User: How does this 66-residue minibinder sit on CD276 antigen?

Target: MSYITSRIRLQQSRDSHAPPPLISPASSPPAAKEVRVPEQPVVALYGSDAVLNCTFGDGRAFNLSELSVFWQLTDTKRSVHAFWRRRDQLADQAARFANRTALSAAGLGAGDASLLLRRVVVADEGSYTCFVRVRDYGSAALLLQVAGE

Starting binder: MSLSEAMVQIFSFELRMLIKMLKNPKGFESPEDKREAVAEFLEMAAEFLRALREALREERRRRRRR

Predicted structure:
Amino acid sequence: MSYITSRIRLQQSRDSHAPPPLISPASSPPAAKEVRVPEQPVVALYGSDAVLNCTFGDGRAFNLSELSVFWQLTDTKRSVHAFWRRRDQLADQAARFANRTALSAAGLGAGDASLLLRRVVVADEGSYTCFVRVRDYGSAALLLQVAGE
Amino acid sequence: MSLSEAMVQIFSFELRMLIKMLKNPKGFESPEDKREAVAEFLEMAAEFLRALREALREERRRRRRR
């Protein structure tokens, strides 16, 4: 069995499973306008899990019934994972992501919409957009790269 | 992607989910859950239209400055 090393791994630390830090405080209304994703590509090894980081809001409390989170492949607009009305809503999920995606219920209440993508394959490589609505709208896109090792 | 495009993507997703739940005999846990979902969606849709109009106005202002 041979391996392929073709990319720099940016997702190296043990804290890849940790929730992101608190969103910067500001005197502001509750809003999803501040949707943040890594500027650098998220790199995952083939067969490993990837965390696609996405945070929103300013740390103020909100009701989960007000929250919509929608993860989409940026270029094809195919659904990767969705949360609406306090539940995962996977009826439109592209079949290749079935049983491989999760959001953290505890994280959502704290402004963490990061997506766990299990057992990544090369076909998962690409741009992902995180859309969030809690009263106001916001979105940001990140790049996932998959390395062979 | 512009704000207006992102808003339309989220709204379209929510509408598709509601429609699928309405078509499914087991799409809701109860008749009350169904009524709440529709009412919540209608309130959100009204807010969406107001917010979309404002986003489009802002986008036109930005284009004129260019």

Model: Its first helix lies across the target's strands, from Phe131 and Tyr137 past Arg133 to the loop residues Trp84 and Asp92. Its second helix reaches target Arg85. All structures and binding effects here are computed, not measured.

User: What about binder Glu14→Gln? The glutamate hydrogen-bonds to target Ser68, touches Trp84 and forms a salt bridge with Arg133.

Model: That is a large predicted loss. The binder shifts, and its Gln14 rests on target Phe70 instead. Glutamine is similar in size but neutral, so the negative charge probably matters.

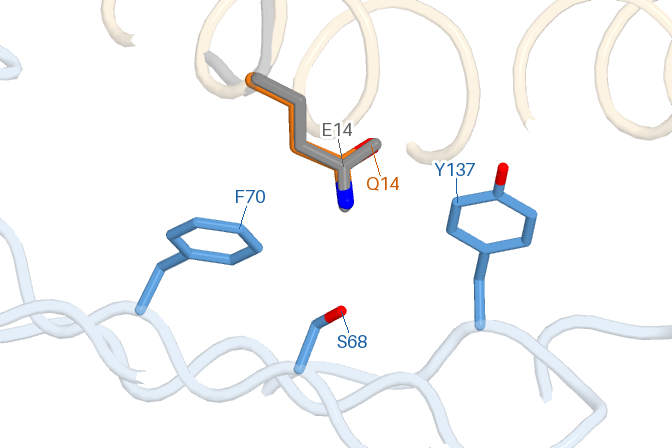
Binder Glu14→Gln, with the old side chain gray, the new one orange, and target Ser68, Phe70 and Tyr137 blue. The close-ups each come from a single predicted structure, whose polar contacts are dashed; some don't hold up in repeat predictions, and the text doesn't count them.

User: And Met7→Val, where methionine lies against target Tyr137?

Model: Predicted binding is essentially unchanged, so the starting design remains the current lead. Valine keeps that contact and binder Ala51 joins in, perhaps offsetting the shorter side chain.

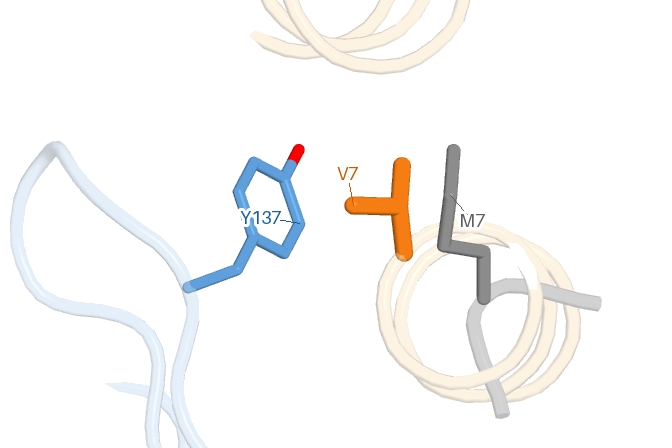
Met7→Val beside target Tyr137.

User: What of Ile10→Arg, Phe13→Trp and Phe48→Ser together? Ile10 touches target Phe131, Arg133 and Tyr137, Phe13 meets target Phe70 and Ala82, and Phe48 grazes target Tyr137.

Model: This mutant is a far poorer predicted binder, with no reliable placement. Arginine may be repelled by target Arg133, but the three effects cannot be separated.

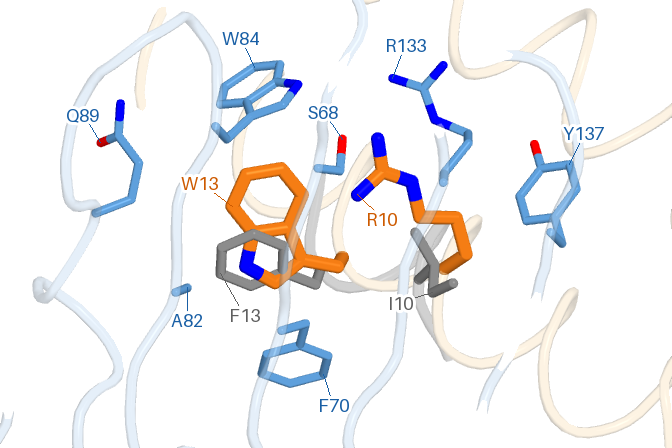
Ile10→Arg and Phe13→Trp laid onto the earlier pose, near target Phe70, Ala82, Arg133 and Tyr137.

User: Binder Leu18 leans on target Trp84. How does Leu18→Phe fare?

Model: It is predicted to destabilize the complex. The ring still meets Trp84, as binder Phe41 now does, but binder Asp33 and Ala37 lose target Arg85. The extra bulk may disturb the fit along this loop.

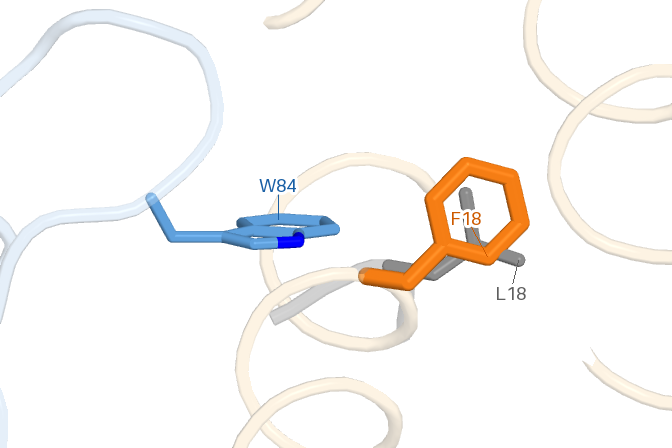
Leu18→Phe beside target Trp84.

User: What about Met7→Ile, back at the contact with target Tyr137?

Model: A predicted gain makes this the current lead. Isoleucine touches Tyr137, and so does binder Ala51. Valine did the same, so the contacts alone do not explain the difference; isoleucine's extra carbon may fill the space better.

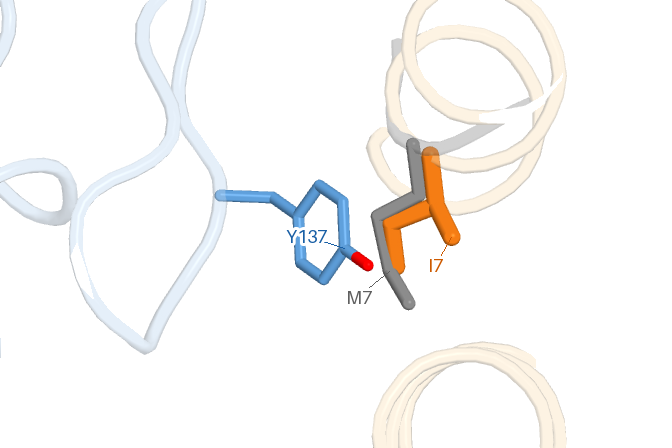
Met7→Ile beside target Tyr137.

User: And Ala6→Thr, Leu18→Val and Ala37→Glu? The old residues touch target Phe131, Trp84 and Arg85, respectively.

Model: Together they are predicted to stabilize the complex, and all three carry forward. In a shifted pose, Thr6 lies along target Tyr137, Gly138 and Ser139, hydrogen-bonding to the serine. Val18 keeps target Trp84, while Glu37 takes over from binder Asp33 and Glu40 in pairing with target Arg85. The new polar contacts may help, though no single edit can be credited.

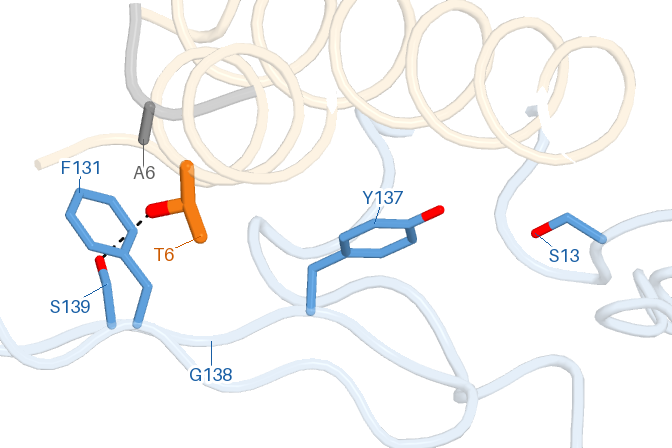
Ala6→Thr near target Phe131, Tyr137, Gly138 and Ser139.

User: Binder Glu14 still meets target Ser68, Trp84 and Arg133. What does Glu14→Lys do?

Model: The predicted loss is large, and the binder's position becomes uncertain. A positive charge facing Arg133 probably replaces attraction with repulsion.

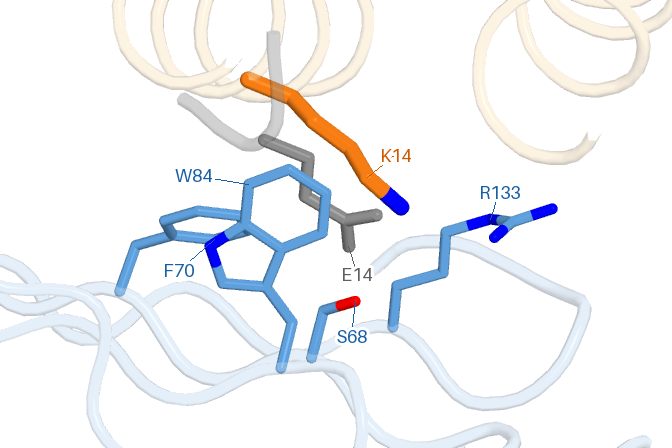
Glu14→Lys with target Ser68, Phe70, Trp84 and Arg133.

User: What about Thr6→Leu, where threonine touches target Tyr137, Gly138 and Ser139?

Model: It is predicted to destabilize the complex severely. Leucine reaches target Phe131, Tyr137 and Gly138 but loses the hydrogen bond to Ser139. Since alanine was tolerated, bulk may matter as well as the missing hydroxyl.

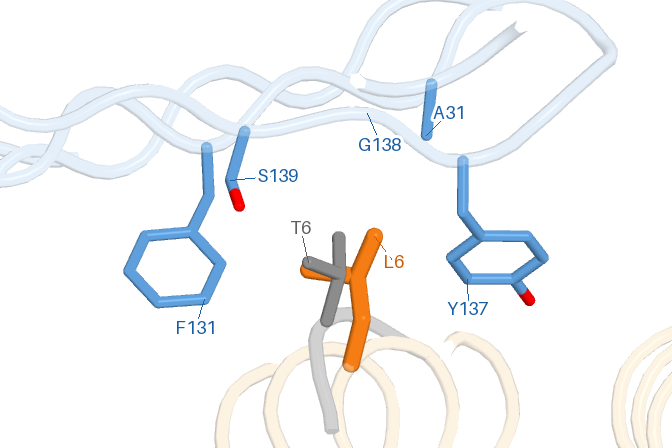
Thr6→Leu near target Phe131, Tyr137, Gly138 and Ser139.

User: How about Val18→Leu, Glu40→Trp and Glu47→Ile? Val18 touches target Trp84, Glu40 brushes target Arg85, and Glu47 has no consistent partner.

Model: The result is a much poorer predicted binder. The pose moves, Trp40 settles against target Trp84 and Arg133, Leu18 only skims Trp84, and binder Phe13 loses it. The added tryptophan may displace the first helix, though it is not tested alone.

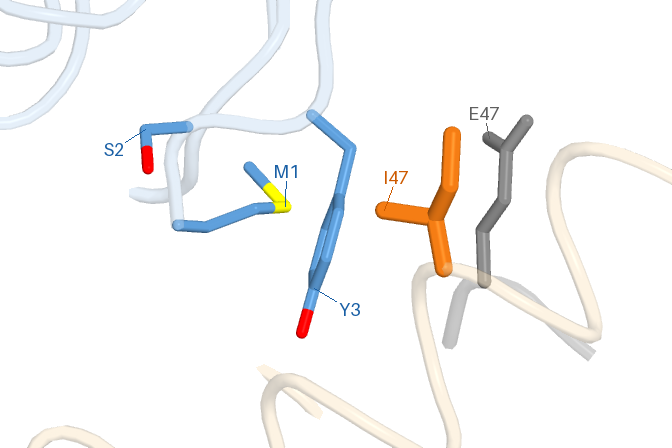
Glu47→Ile with target Met1, Ser2 and Tyr3.

User: And Leu3→Met, Val18→Ile and Glu47→Pro? Leu3 rests on target Tyr137 and Val18 on target Trp84, while Glu47 lacks a steady contact.

Model: They bring a predicted loss. Both contacts survive, and binder Thr6 and Glu40 even add others, so contacts do not explain it. Proline might disrupt the second helix.

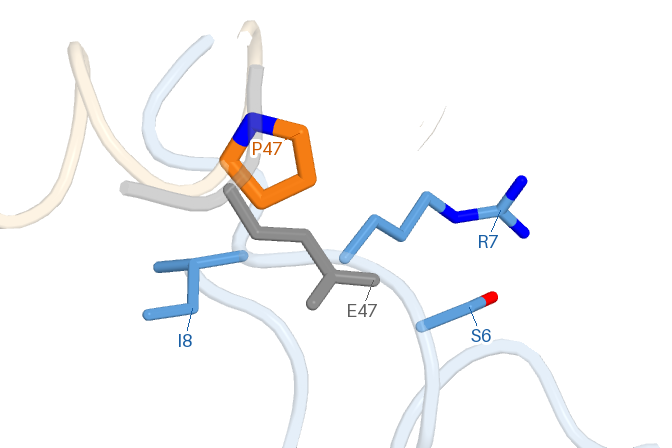
Glu47→Pro with target Ser6, Arg7 and Ile8.

User: What of Glu14→Arg, Met21→Asp and Glu37→Gln? The glutamates pair with target Arg133 and Arg85, respectively, and Met21 grazes target Trp84 and Arg85.

Model: This combination is predicted to destabilize the complex greatly. In a shifted pose, Arg14 keeps the hydrogen bond to target Ser68 but sits close to positive Arg133. Asp21 has no steady partner, and Gln37 hydrogen-bonds to target Arg85. Losing the negative charge at position 14 is a likely contributor, matching both single edits there.

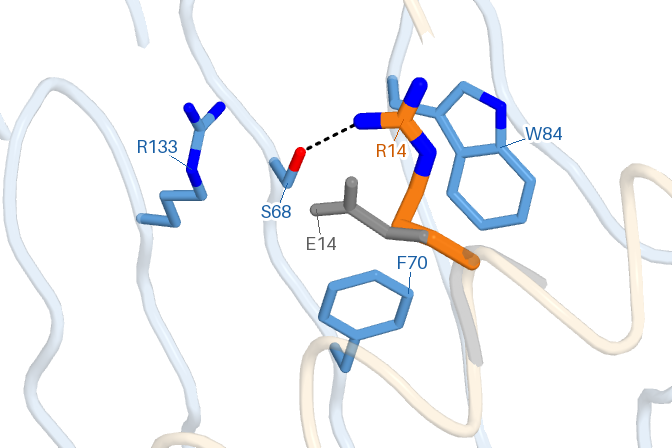
Glu14→Arg with target Ser68, Phe70, Trp84 and Arg133.

User: How about Val8→Ala, Phe13→Met and Lys20→Arg? Val8 has no regular contact, Phe13 touches target Phe70, Ala82 and Trp84, and Lys20 pairs with target Asp92.

Model: This mutant is a better predicted binder and becomes the current lead. The pose adjusts, with Met13 against target Phe70, Gln72 and Phe131. Arg20 keeps the salt bridge and adds target Ala91, while binder Glu14 gains a hydrogen bond to target Trp84. Flexible methionine may let the helix seat better, but each edit's share is unknown.

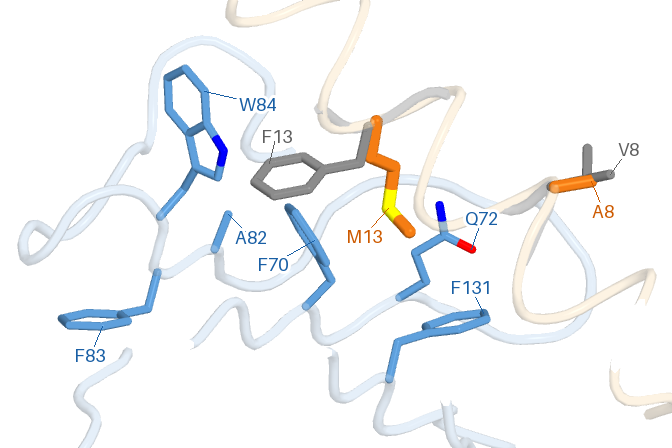
Phe13→Met and Val8→Ala with target Phe70, Gln72, Trp84 and Phe131.

User: With binder Met13 on target Phe70, Gln72 and Phe131, what does Met13→Pro do?

Model: A large predicted loss follows, leaving no dependable pose. Proline lacks the backbone hydrogen a helix needs and probably distorts the main binding helix.

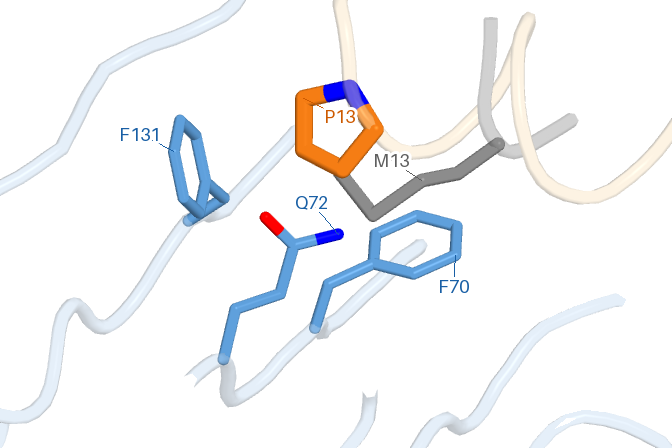
Met13→Pro with target Phe70, Gln72 and Phe131.

User: And Ala51→Leu, where alanine touches target Tyr137?

Model: That makes a far poorer predicted binder. Leucine still meets Tyr137, but the pose shifts, binder Leu3 loses that ring, and binder Glu14 loses its hydrogen bond to target Trp84. There seems to be little spare room here.

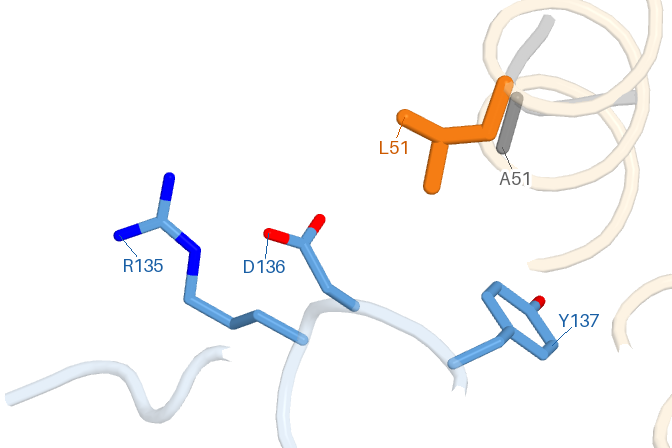
Ala51→Leu near target Arg135, Asp136 and Tyr137.

User: What about Met13→Asp, at the contact with target Phe70, Gln72 and Phe131?

Model: It is predicted to destabilize the complex sharply, and no trustworthy placement emerges. Burying a short, charged side chain between aromatic rings is probably costly.

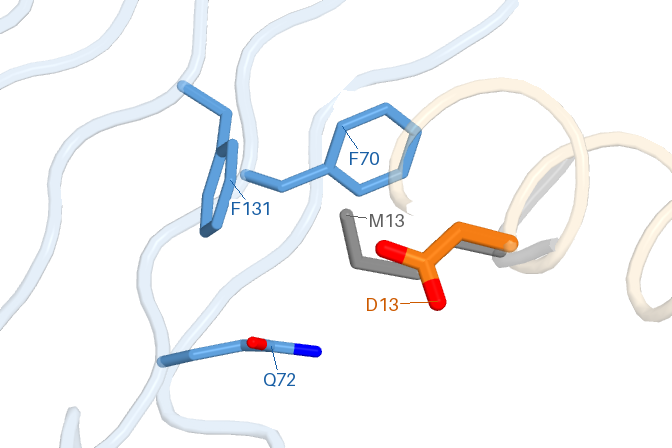
Met13→Asp laid onto the earlier pose, with target Phe70, Gln72 and Phe131.

User: And Ile10→Tyr, Val18→Phe and Glu40→Tyr? Ile10 sits among target Phe131, Arg133 and Tyr137, Val18 touches target Trp84, and Glu40 brushes target Arg85.

Model: This is a large predicted loss, without a reliable pose. Three new rings may overcrowd the interface, and phenylalanine at position 18 was already unfavorable alone.

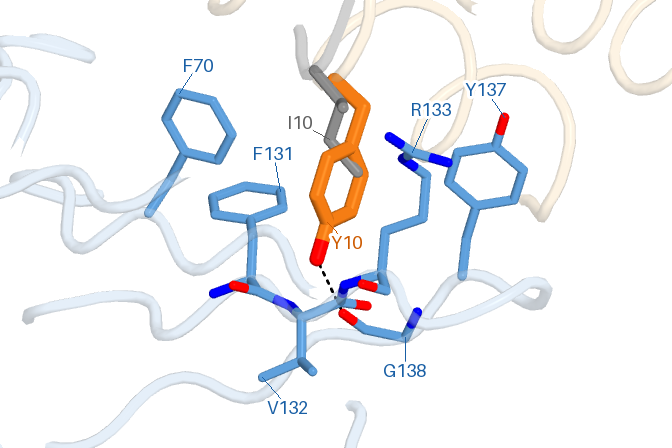
Ile10→Tyr with target Phe70, Phe131, Arg133 and Tyr137.

User: Which design comes out best?

Model: The current lead, a far better predicted binder than the start, with a confidently modelled interface. It carries Ala6→Thr, Met7→Ile, Val8→Ala, Phe13→Met, Leu18→Val, Lys20→Arg and Ala37→Glu.

Final binder: MSLSETIAQIFSMELRMVIRMLKNPKGFESPEDKREEVAEFLEMAAEFLRALREALREERRRRRRR

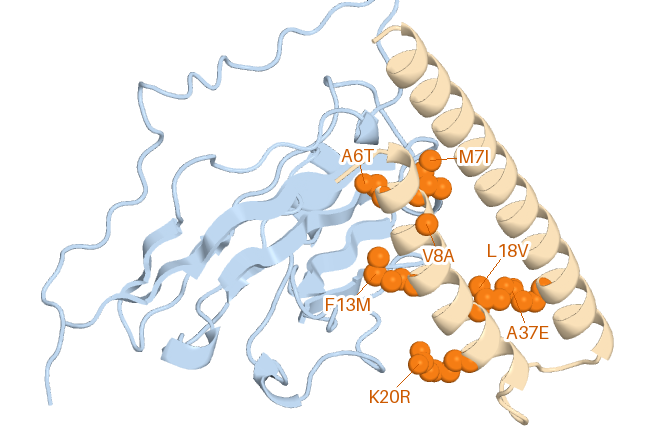
The final complex, with the target pale blue, the binder pale orange and the changed side chains as orange spheres.

User: What does this target want from a binder?

Model: The predictions favor a helix that lays nonpolar side chains, notably Ile7, Ile10 and Met13, across target Tyr137, Phe131 and Phe70. They also favor a negative Glu14 facing target Arg133, and a small hydrogen-bonding Thr6 by target Ser139. At the loops, binder Val18, Arg20 and Glu37 appear to suit target Trp84, Asp92 and Arg85, respectively, though their support comes only from combined edits.

On the binder, the predictions argue against removing or reversing the charge at 14, proline or aspartate at 13, leucine's bulk at 6 or 51, and phenylalanine at 18.